Antibody variants against a fungal BolA-like protein

The target is a BolA-like protein from fungi, with this sequence: MFRTALRPPGRRWLSVAMDSYEQKIFDKLQAQFEPTKLEVKDVSGGCGSMFAILVESNKFKGIPMIKQHRLVNEVLKDDIAQWHGIQLRTKAA

The site spans a helical face, the neighbouring strands and two loops, one rich in glycine and the other carrying a tryptophan and a histidine. The binder is an antibody Fv, which starts as: VH: QVQLVQSGAEVKKPGASVKVSCKASGYTGTDSFIHWVRQAPGQGLEWMGRIFELIDATKYAPRLQDRVTMTRDTSTSTVYMELSSLRSEDTAVYYCARDDFSLGGPLVYWGQGTTVTVSS VL: DVVMTQSPLSLPVTLGQPASISCKSSQSLLGRPGKNILNWFQQRPGQSPRRLIYEASNRDSGVPDRFSGSGSGTDFTLKISRVEAEDVGVYYCMQSYSLLTTFGQGTRLEIK

Folding the sequences together gives this model.
């Protein structure tokens, strides 16, 4: 069973154990969306990456969820091509 | 109910191309890969590649990468697989299959299959 | 490419008896956090494949508990504790550890 264990306490949280690649993805999303809540966690069990990502941002206000996901996916397009998968949650803040 | 419905059977000549569609319904997620898997008569399953439903993020099997193209139309929740320069050994049933990472990841849902026959 | 090798390729079994199918990979499928990225599929005659097992040992919903998966690293086994008539078909292992997904050759299970 693939699960996300993302339970942020508060508005913005960092994985204590984020590796350098998780941090790179985090920094991309931070810069692009200025989120009120952001979590990036590699949940893969393999040679590629499978990410659980949560982005809560005021920039998503008035935007349907499909378009919010498209905005995130476009920022991460080249990364997603190298991943096993993504489990994405977005929310307007 | 998640469903993947594929286009109908095709008969083609060698050298032609075929484009098979896979329309998804019954779910709201768009952050997943659609894979294409084919099966020649009496043979096993061969993975052809995958495409992300929402954006052009693709990966193709090396044996097929020069001849296969996968595309998508998000407005209709449809992905396409096009195989060019067809040969008789491309005669197969072509399946689309979708990941669901809440249900353990790869190839959870399968289409009904599309028979492609390549003959002179 | 990760090569997946199944044995046997043909498996005649008496109804009600156990069946065992081996799958070996050319490299370890053990990933983080200690999960084996190995799946088992069943294809009944005339039907699309159906996933039975993910992460080597987890049964999908609706799969009878007579099916079980085990193994780690490079060696994996699918077992059927008591074969029923409805179990006739071809069984495939599949690795998704690599981005280049690959299947085993398939094992045809038949009632003898």
């Amino acid at each position: 069973m693939f699960r996300t264990a993302l339970r942020p306490p508060g508005r913005r949280w960092l994985s204590v154990a984020m590796d350098s690649y998780e941090q790179k993805i985090f920094d991309k999303l931070q810069a692009q969306f200025e989120p009120t809540k952001l979590e990036v966690k590699d949940v893969s069990g393999g040679c590629g990456s499978m990410f659980a990502i949560l982005v809560e941002s005021n920039k998503f206000k008035g935007i349907p969820m499909i378009k919010q996901h498209r905005l995130v996916n476009e920022v991460l397009k080249d990364d997603i091509a190298q991943w096993h998968g993504i489990q994405l949650r977005t929310k307007a803040a | 109910q998640v469903q993947l419905v594929q286009s109908g059977a095709e008969v083609k000549k060698p050298g032609a191309s075929v484009k098979v569609s896979c329309k998804a319904s019954g779910y709201t997620g768009t952050d997943s890969f659609i894979h294409w898997v084919r099966q020649a008569p009496g043979q096993g399953l061969e993975w052809m590649g995958r495409i992300f439903e929402l954006i052009d993020a693709t990966k193709y099997a090396p044996r097929l990468q020069d001849r296969v193209t996968m595309t998508r139309d998000t407005s209709t929740s449809t992905v396409y697989m096009e195989l060019s320069s067809l040969r008789s050994e491309d005669t197969a049933v072509y399946y689309c299959a979708r990941d669901d990472f809440s249900l353990g990841g790869p190839l959870v849902y399968w289409g009904q299959g599309t028979t492609v026959t390549v003959s002179s | 490419d990760v090569v997946m090798t199944q044995s046997p390729l043909s498996l005649p079994v008496t109804l009600g008896q156990p069946a065992s199918i081996s799958c070996k990979s050319s490299q370890s499928l053990l990933g983080r956090p200690g999960k084996n990225i190995l799946n088992w599929f069943q294809q009944r005659p005339g039907q699309s494949p159906r996933r039975l097992i993910y992460e080597a040992s987890n049964r999908d919903s609706g799969v009878p508990d007579r099916f079980s998966g085990s193994g780690s690293g490079t060696d994996f086994t699918l077992k059927i504790s008591r074969v029923e008539a409805e179990d006739v078909g071809v069984y495939y292992c599949m690795q998704s550890y690599s981005l280049l997904t690959t299947f085993g050759q398939g094992t045809r299970l038949e009632i003898k």

None of these binders has been made or tested, so the structures and binding effects are all predictions. HC and LC mark the antibody's heavy and light chains, and residues without either label belong to the target. Numbering is sequential along each chain and follows no antibody scheme.

At the outset, CDR-H2 lies against the helices, HC Phe101 of CDR-H3 rests on the strands, CDR-L1 meets the loop around Gly45, and CDR-L3 meets His84. Each step modifies the template, meaning the best design so far, which changes only when a variant outranks it.

Step 1. For binding to the target, HC Arg50Phe/LC Arg32Ser is predicted to be harmful. In the template, HC Arg50 hydrogen-bonds to the Trp83 backbone, while LC Arg32 makes a salt bridge with Asp42 and a main-chain hydrogen bond with Gly45. The variant cannot be placed reliably. Neither new side chain can reproduce arginine's chemistry, but their shares of the loss cannot be separated.

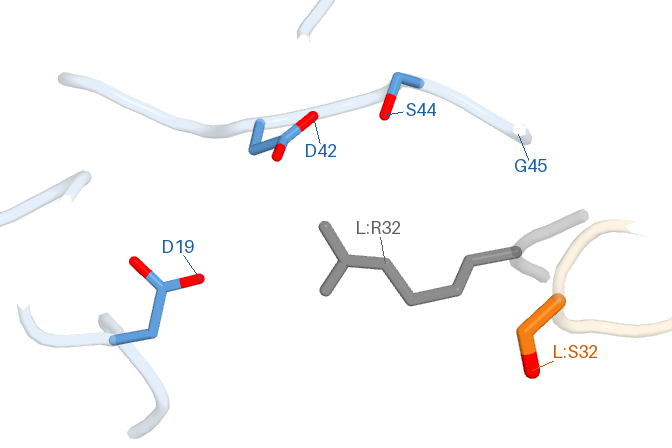
LC Arg32Ser, laid onto the template's pose near Asp42, Ser44 and Gly45, with the old side chain gray, the new one orange and target residues blue. Only one of the repeated predictions is pictured each time, with dashes for its possible hydrogen bonds; some don't hold up in repeat predictions, and the text doesn't count them.

Step 2. Binding-wise, the HC Ile55Asp variant is modelled as impaired. This CDR-H2 isoleucine lies against Asn73, Glu74 and Lys77, and with aspartate no dependable pose emerges. Although those neighbours are polar, their side chains also offer methylene groups for packing. A short carboxylate probably covers these poorly and may be repelled by Glu74.

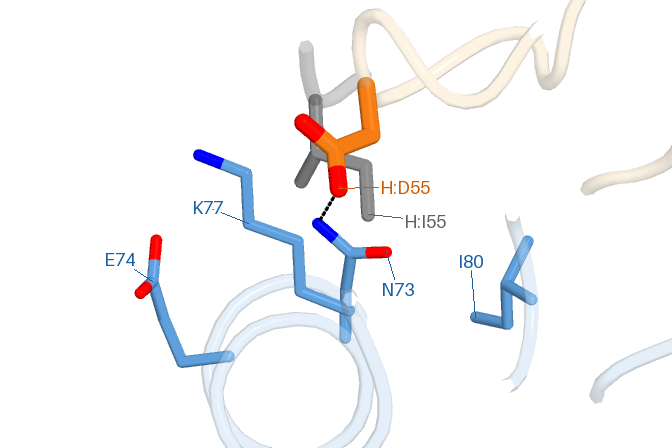
HC Ile55Asp beside Asn73, Glu74, Lys77 and Ile80 of the target.

Step 3. Variant HC Leu54Asn has a far higher predicted affinity than the template. The leucine, in CDR-H2, leans on His69 and Arg70, whereas asparagine forms a hydrogen bond with Asn73. The two side chains are of similar size, so the likely advantage is an amide that finds a partner on this polar stretch of helix. This variant becomes the template.

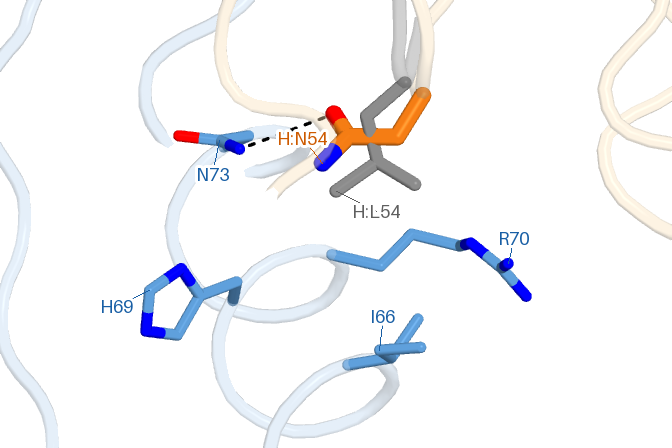
HC Leu54Asn with target residues Ile66, His69, Arg70 and Asn73.

Step 4. With HC Ile55Ser/HC Phe101Thr introduced, computed affinity falls sharply. HC Ile55 now touches Asn73, Lys77 and Ile80, of which serine keeps only Lys77. On the strands, threonine retains the phenylalanine's contact with Met50 but loses Gln87. HC Ala57 picks up Ile80, apparently too little to offset two smaller side chains, either of which could be responsible.

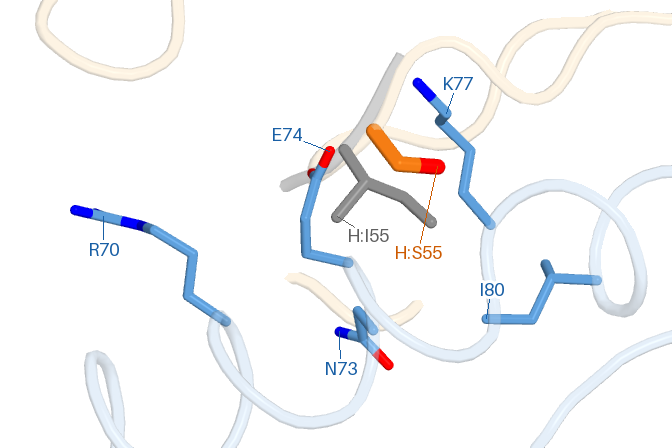
HC Ile55Ser facing the target's Asn73, Glu74, Lys77 and Ile80.

Step 5. The HC Arg50Gln replacement greatly reduces predicted affinity. In the template, this CDR-H2 arginine hydrogen-bonds to the backbones of both Ala81 and Trp83, while glutamine only grazes Trp83. The pose shifts, and His84 loses its backbone hydrogen bond from LC Tyr97 and its packing with LC Leu99. The arginine's reach and multiple donors seem to keep both chains in register on this loop.

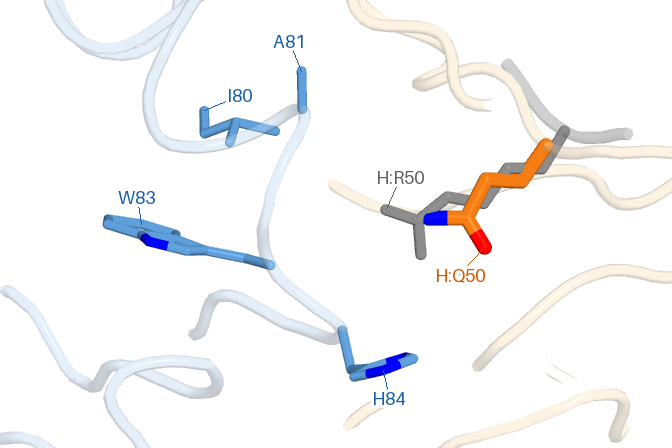
HC Arg50Gln next to Ile80, Ala81, Trp83 and His84 of the target.

Step 6. For target binding, HC Phe52Ala is expected to be very harmful. The CDR-H2 ring sits on Ile80 and Ile86, a hydrophobic patch where helix meets strand. The alanine variant has no trustworthy pose, presumably because a methyl group cannot span those two isoleucines.

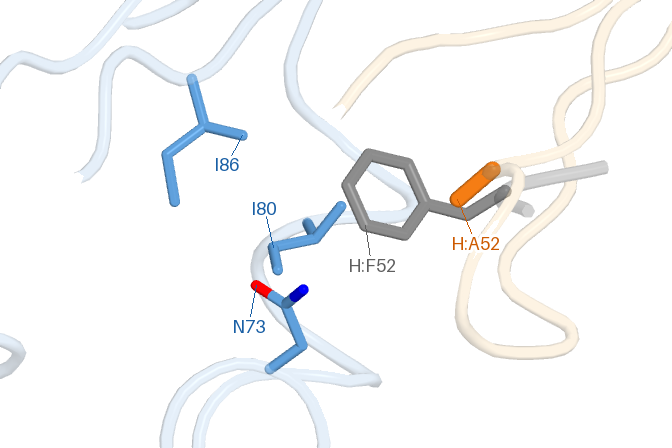
HC Phe52Ala with target residues Asn73, Ile80 and Ile86.

Step 7. In modelled binding, the HC Gly29Phe variant is improved. Neither residue at this CDR-H1 position makes a persistent target contact, but new ones appear elsewhere: HC Thr30 meets Ile66, HC Phe33 meets His84, and HC Asn54 hydrogen-bonds to Arg70. The effect looks indirect, perhaps because replacing a flexible glycine settles the loop in a useful shape. HC Phe29 joins HC Asn54 in the template.

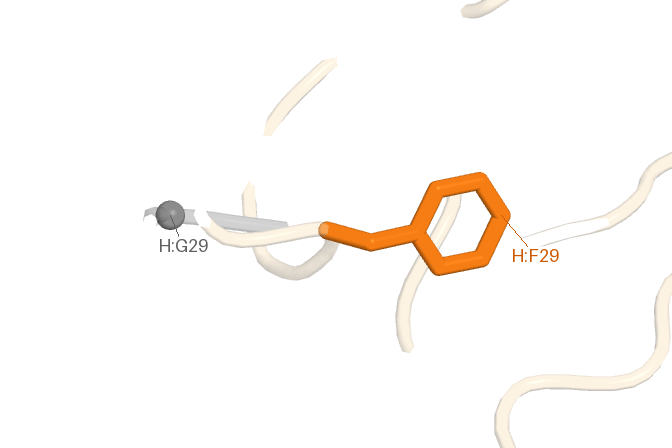
HC Gly29Phe, with the old binder laid onto the new pose and no target residue near enough to draw.

Step 8. Against the template, variant HC Ile55Tyr has far lower computed affinity. Isoleucine's packing along Asn73, Glu74 and Lys77 gives way to a complex too uncertain to interpret. A long, rigid ring may simply not fit so close to the helix.

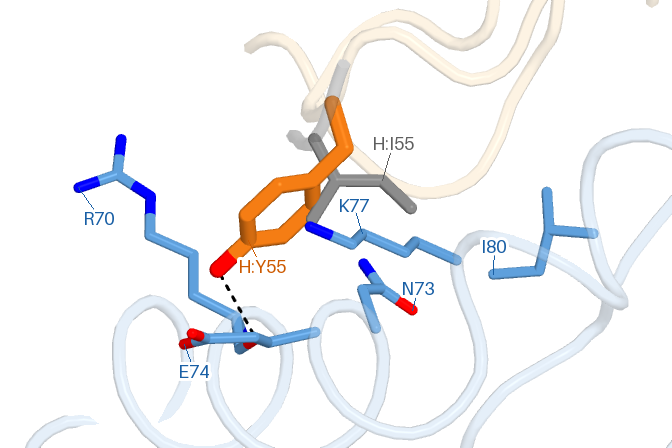
HC Ile55Tyr alongside the target's Arg70, Asn73, Glu74 and Lys77.

Step 9. With HC Thr30Tyr/HC Arg50Gly in place, predicted affinity drops steeply. The template uses these positions to touch Ile66 and to bond with the Ala81 and Trp83 backbones, and the variant finds no convincing orientation. Given step 5, losing the arginine could be enough, so we learn little about the tyrosine.

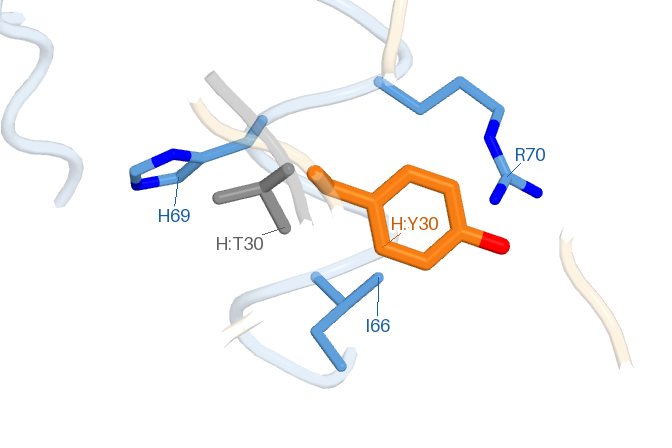
HC Thr30Tyr, laid onto the template's pose near Ile66, His69 and Arg70.

Step 10. The HC Ile55His replacement strongly reduces expected affinity. The residue lying on Asn73, Glu74 and Lys77 is again exchanged, and again the pose is uncertain. Aspartate, tyrosine and histidine have each lost as single changes, which suggests that this spot prefers a compact aliphatic group to a charge or a ring.

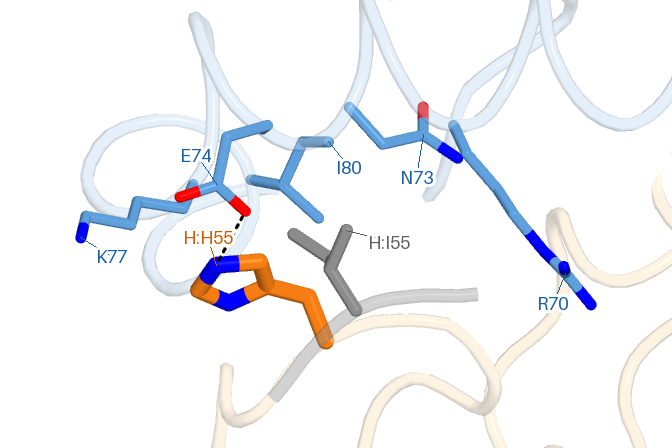
HC Ile55His with Arg70, Asn73, Glu74 and Lys77 of the target.

Step 11. For binding, HC Arg50Lys/LC Tyr97Phe is computed to be harmful. Lysine keeps the hydrogen bond to the Trp83 backbone but misses Ala81. In CDR-L3, phenylalanine keeps the backbone bond to His84 but loses Cys47. HC Thr30 also leaves Ile66, and HC Phe101 leaves Val43. Positive charge alone may not substitute for a forked guanidinium group, though the missing tyrosine hydroxyl could contribute too.

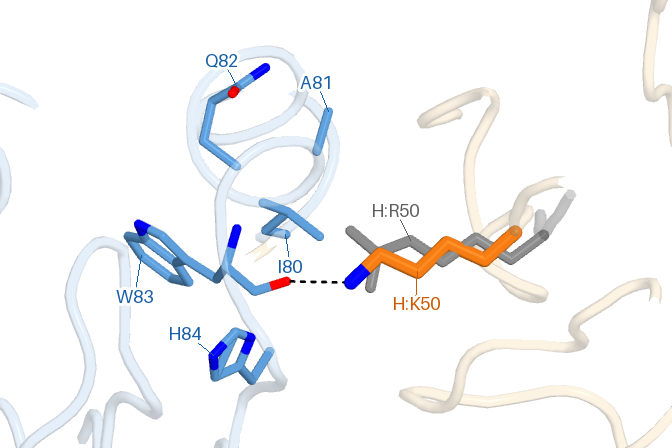
HC Arg50Lys near the target segment from Ile80 to His84.

Step 12. Binding-wise, the LC Ser98Tyr variant is predicted to be impaired. The CDR-L3 serine only brushes His84. With tyrosine, this position gains a backbone hydrogen bond to that histidine, but neighbouring LC Leu99 stops packing against it. The larger residue probably adjusts the loop, trading useful packing for a bond of less value.

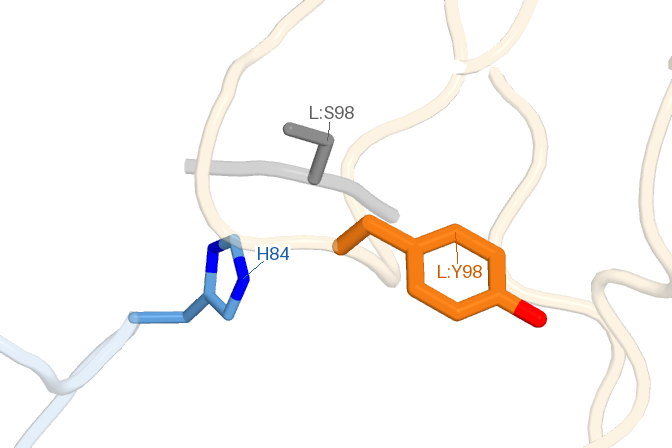
LC Ser98Tyr beside the target's His84.

Step 13. Variant HC Asp31Ile/LC Pro33Arg has much lower modelled affinity than the template. HC Asp31, in CDR-H1, rests on His69 and hydrogen-bonds to both His69 and Asn73, while LC Pro33, in CDR-L1, hardly reaches Val43 and Ser44. The variant has no reliable placement. An isoleucine side chain cannot make those bonds, but exchanging proline for a bulky cation might also disturb CDR-L1.

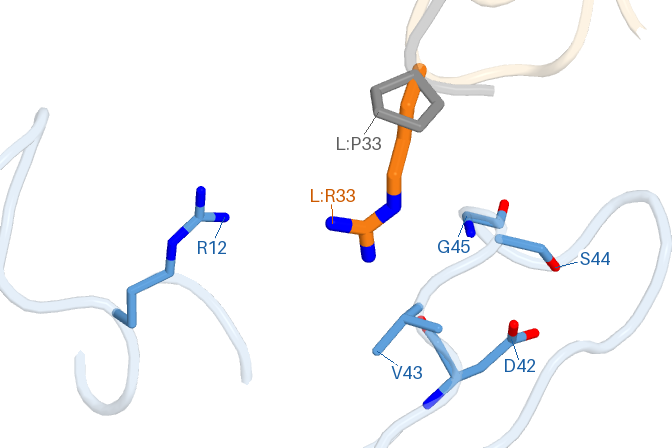
LC Pro33Arg, laid onto the template's pose near Asp42, Val43, Ser44 and Gly45.

Step 14. With LC Leu99Phe introduced, expected affinity falls a long way. The CDR-L3 leucine fits against Gln82 and His84, whereas phenylalanine manages only a glancing contact with Gln82. Both are hydrophobic, so shape is the likelier issue, with a flat ring unable to settle where the branched chain does.

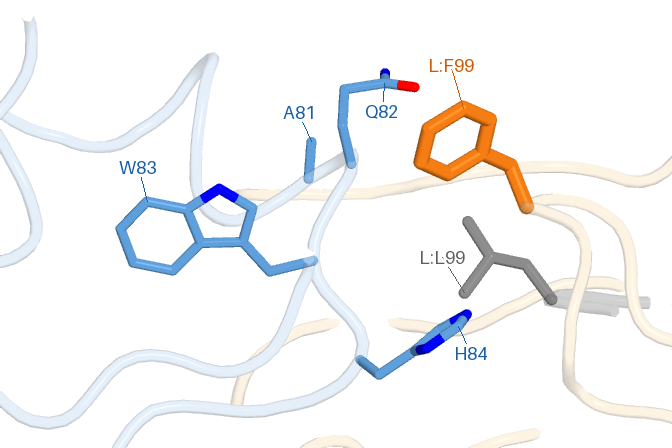
LC Leu99Phe with target residues Ala81, Gln82, Trp83 and His84.

Step 15. The HC Phe52His/LC Asn36Tyr pair greatly reduces computed affinity. HC Phe52 covers Asn73, Ile80 and Ile86, but histidine just skims the first two. LC position 36 has no lasting target contact in either form. Elsewhere, HC Ile55 loses Glu74 and LC Arg32 gains Gly46. A smaller, polar ring on the hydrophobic patch is the plausible cause, in line with step 6, although it is not isolated here.

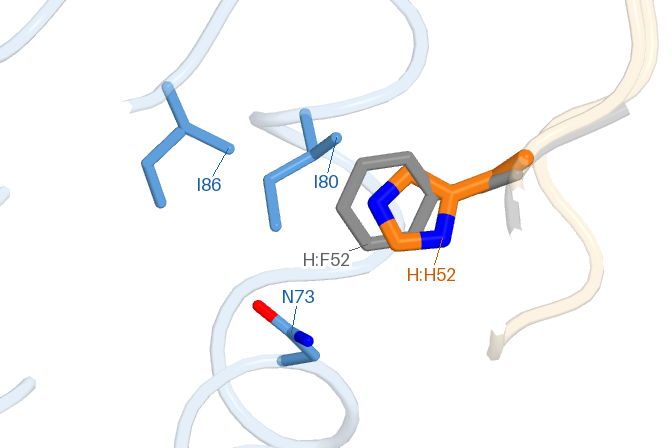
HC Phe52His facing Asn73, Ile80 and Ile86 of the target.

Step 16. For binding to the target, HC Ala57Val/LC Pro33Asp is predicted to be highly beneficial. In CDR-H2, valine keeps alanine's contact with Ala81 and also reaches Lys77. Where proline scarcely met Val43 and Ser44, LC Asp33 lies against Gly45 and makes a main-chain hydrogen bond with it, possibly using the backbone NH that proline lacks. HC Asn54 gives up a hydrogen bond to Arg70. Either replacement or both may supply the gain, and both enter the template.

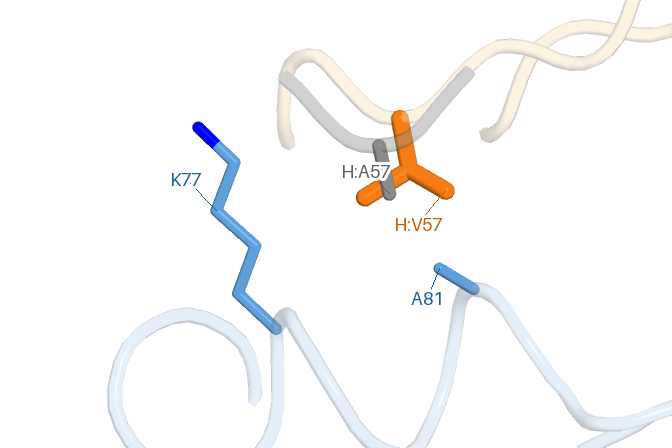
HC Ala57Val beside target residues Lys77 and Ala81.

Step 17. In modelled binding, the HC Asp56Tyr variant is severely impaired. Both residues at this CDR-H2 position make only marginal contact with Lys77, so the local contacts do not explain the result. Farther off, HC Phe101 loses Phe51 and Ile86 while HC Asp31 gains Leu88, hinting at a change in how the heavy chain sits on the strands.

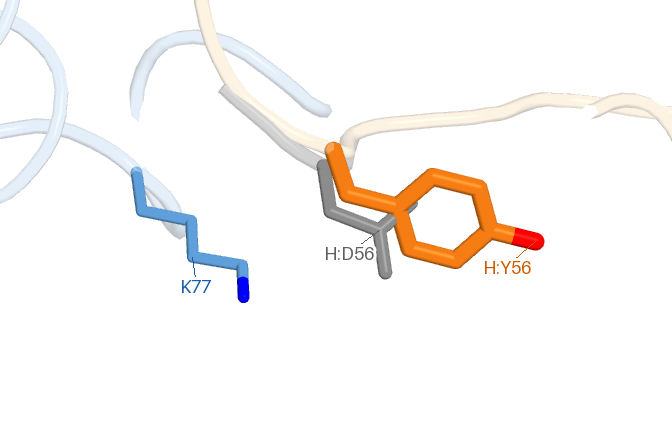
HC Asp56Tyr near the target's Lys77.

Step 18. Variant HC Thr30Asn has a predicted affinity similar to the template's. Threonine touches Ile66, while asparagine instead lies against His69 and hydrogen-bonds to it. One helical contact appears to be worth about as much as the other, and the template keeps its threonine.

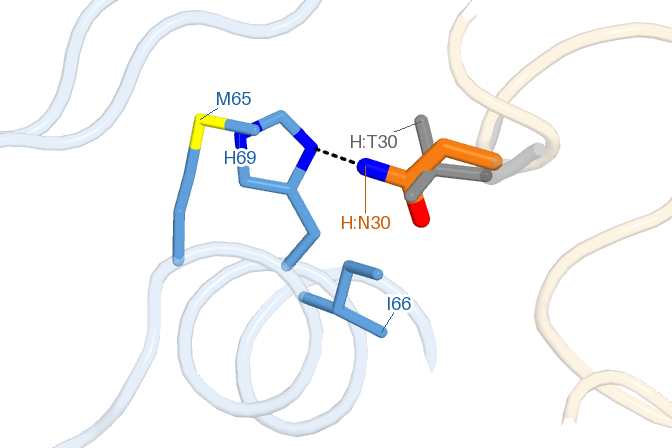
HC Thr30Asn with Met65, Ile66 and His69 of the target.

The best design overall is that of step 16, which carries HC Gly29Phe/HC Leu54Asn/HC Ala57Val/LC Pro33Asp. It ranks far above the start in predicted binding, and its interface is modelled with confidence. Its sequence is: VH: QVQLVQSGAEVKKPGASVKVSCKASGYTFTDSFIHWVRQAPGQGLEWMGRIFENIDVTKYAPRLQDRVTMTRDTSTSTVYMELSSLRSEDTAVYYCARDDFSLGGPLVYWGQGTTVTVSS VL: DVVMTQSPLSLPVTLGQPASISCKSSQSLLGRDGKNILNWFQQRPGQSPRRLIYEASNRDSGVPDRFSGSGSGTDFTLKISRVEAEDVGVYYCMQSYSLLTTFGQGTRLEIK

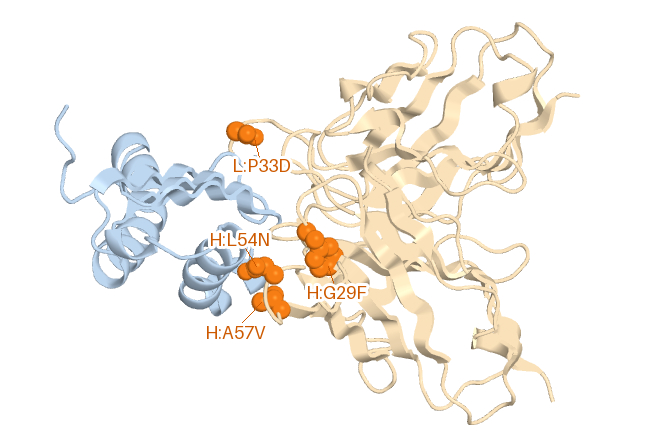
The whole final complex, with the target pale blue, the binder pale orange and side chains that differ from the start as orange spheres.

Along the helices, the predictions favor short hydrogen-bonding side chains next to modest aliphatic ones. HC Asp31 and HC Asn54 together engage His69, Arg70 and Asn73, while HC Ile55 and HC Val57 cover the surface from Asn73 to Ala81. Aromatic rings suit the more hydrophobic ground, with HC Phe52 on Ile80 and Ile86, and HC Phe101 across the strands around Met50 and Gly85. Phenylalanine is also preferred to glycine at HC position 29, apparently as support for CDR-H1.

At the loops, the favored design relies heavily on backbone hydrogen bonds. HC Arg50 bridges the main chain of Ala81 and Trp83, LC Ser96 and LC Tyr97 bond to His84, and LC Leu99 supplies branched packing beside them. LC Arg32 and LC Asp33 pair with the Gly45 backbone, and the arginine adds a salt bridge to Asp42. The preferences at HC positions 31, 57 and 101 and LC positions 32, 33 and 97 are less certain, since they rest on paired replacements.

The predictions argue against shortening HC Arg50, stripping the ring from HC Phe52, putting an acid or a ring at HC position 55, and adding aromatic bulk at HC position 56 or LC positions 98 and 99. A new hydrogen bond seems most useful where the packing around it survives.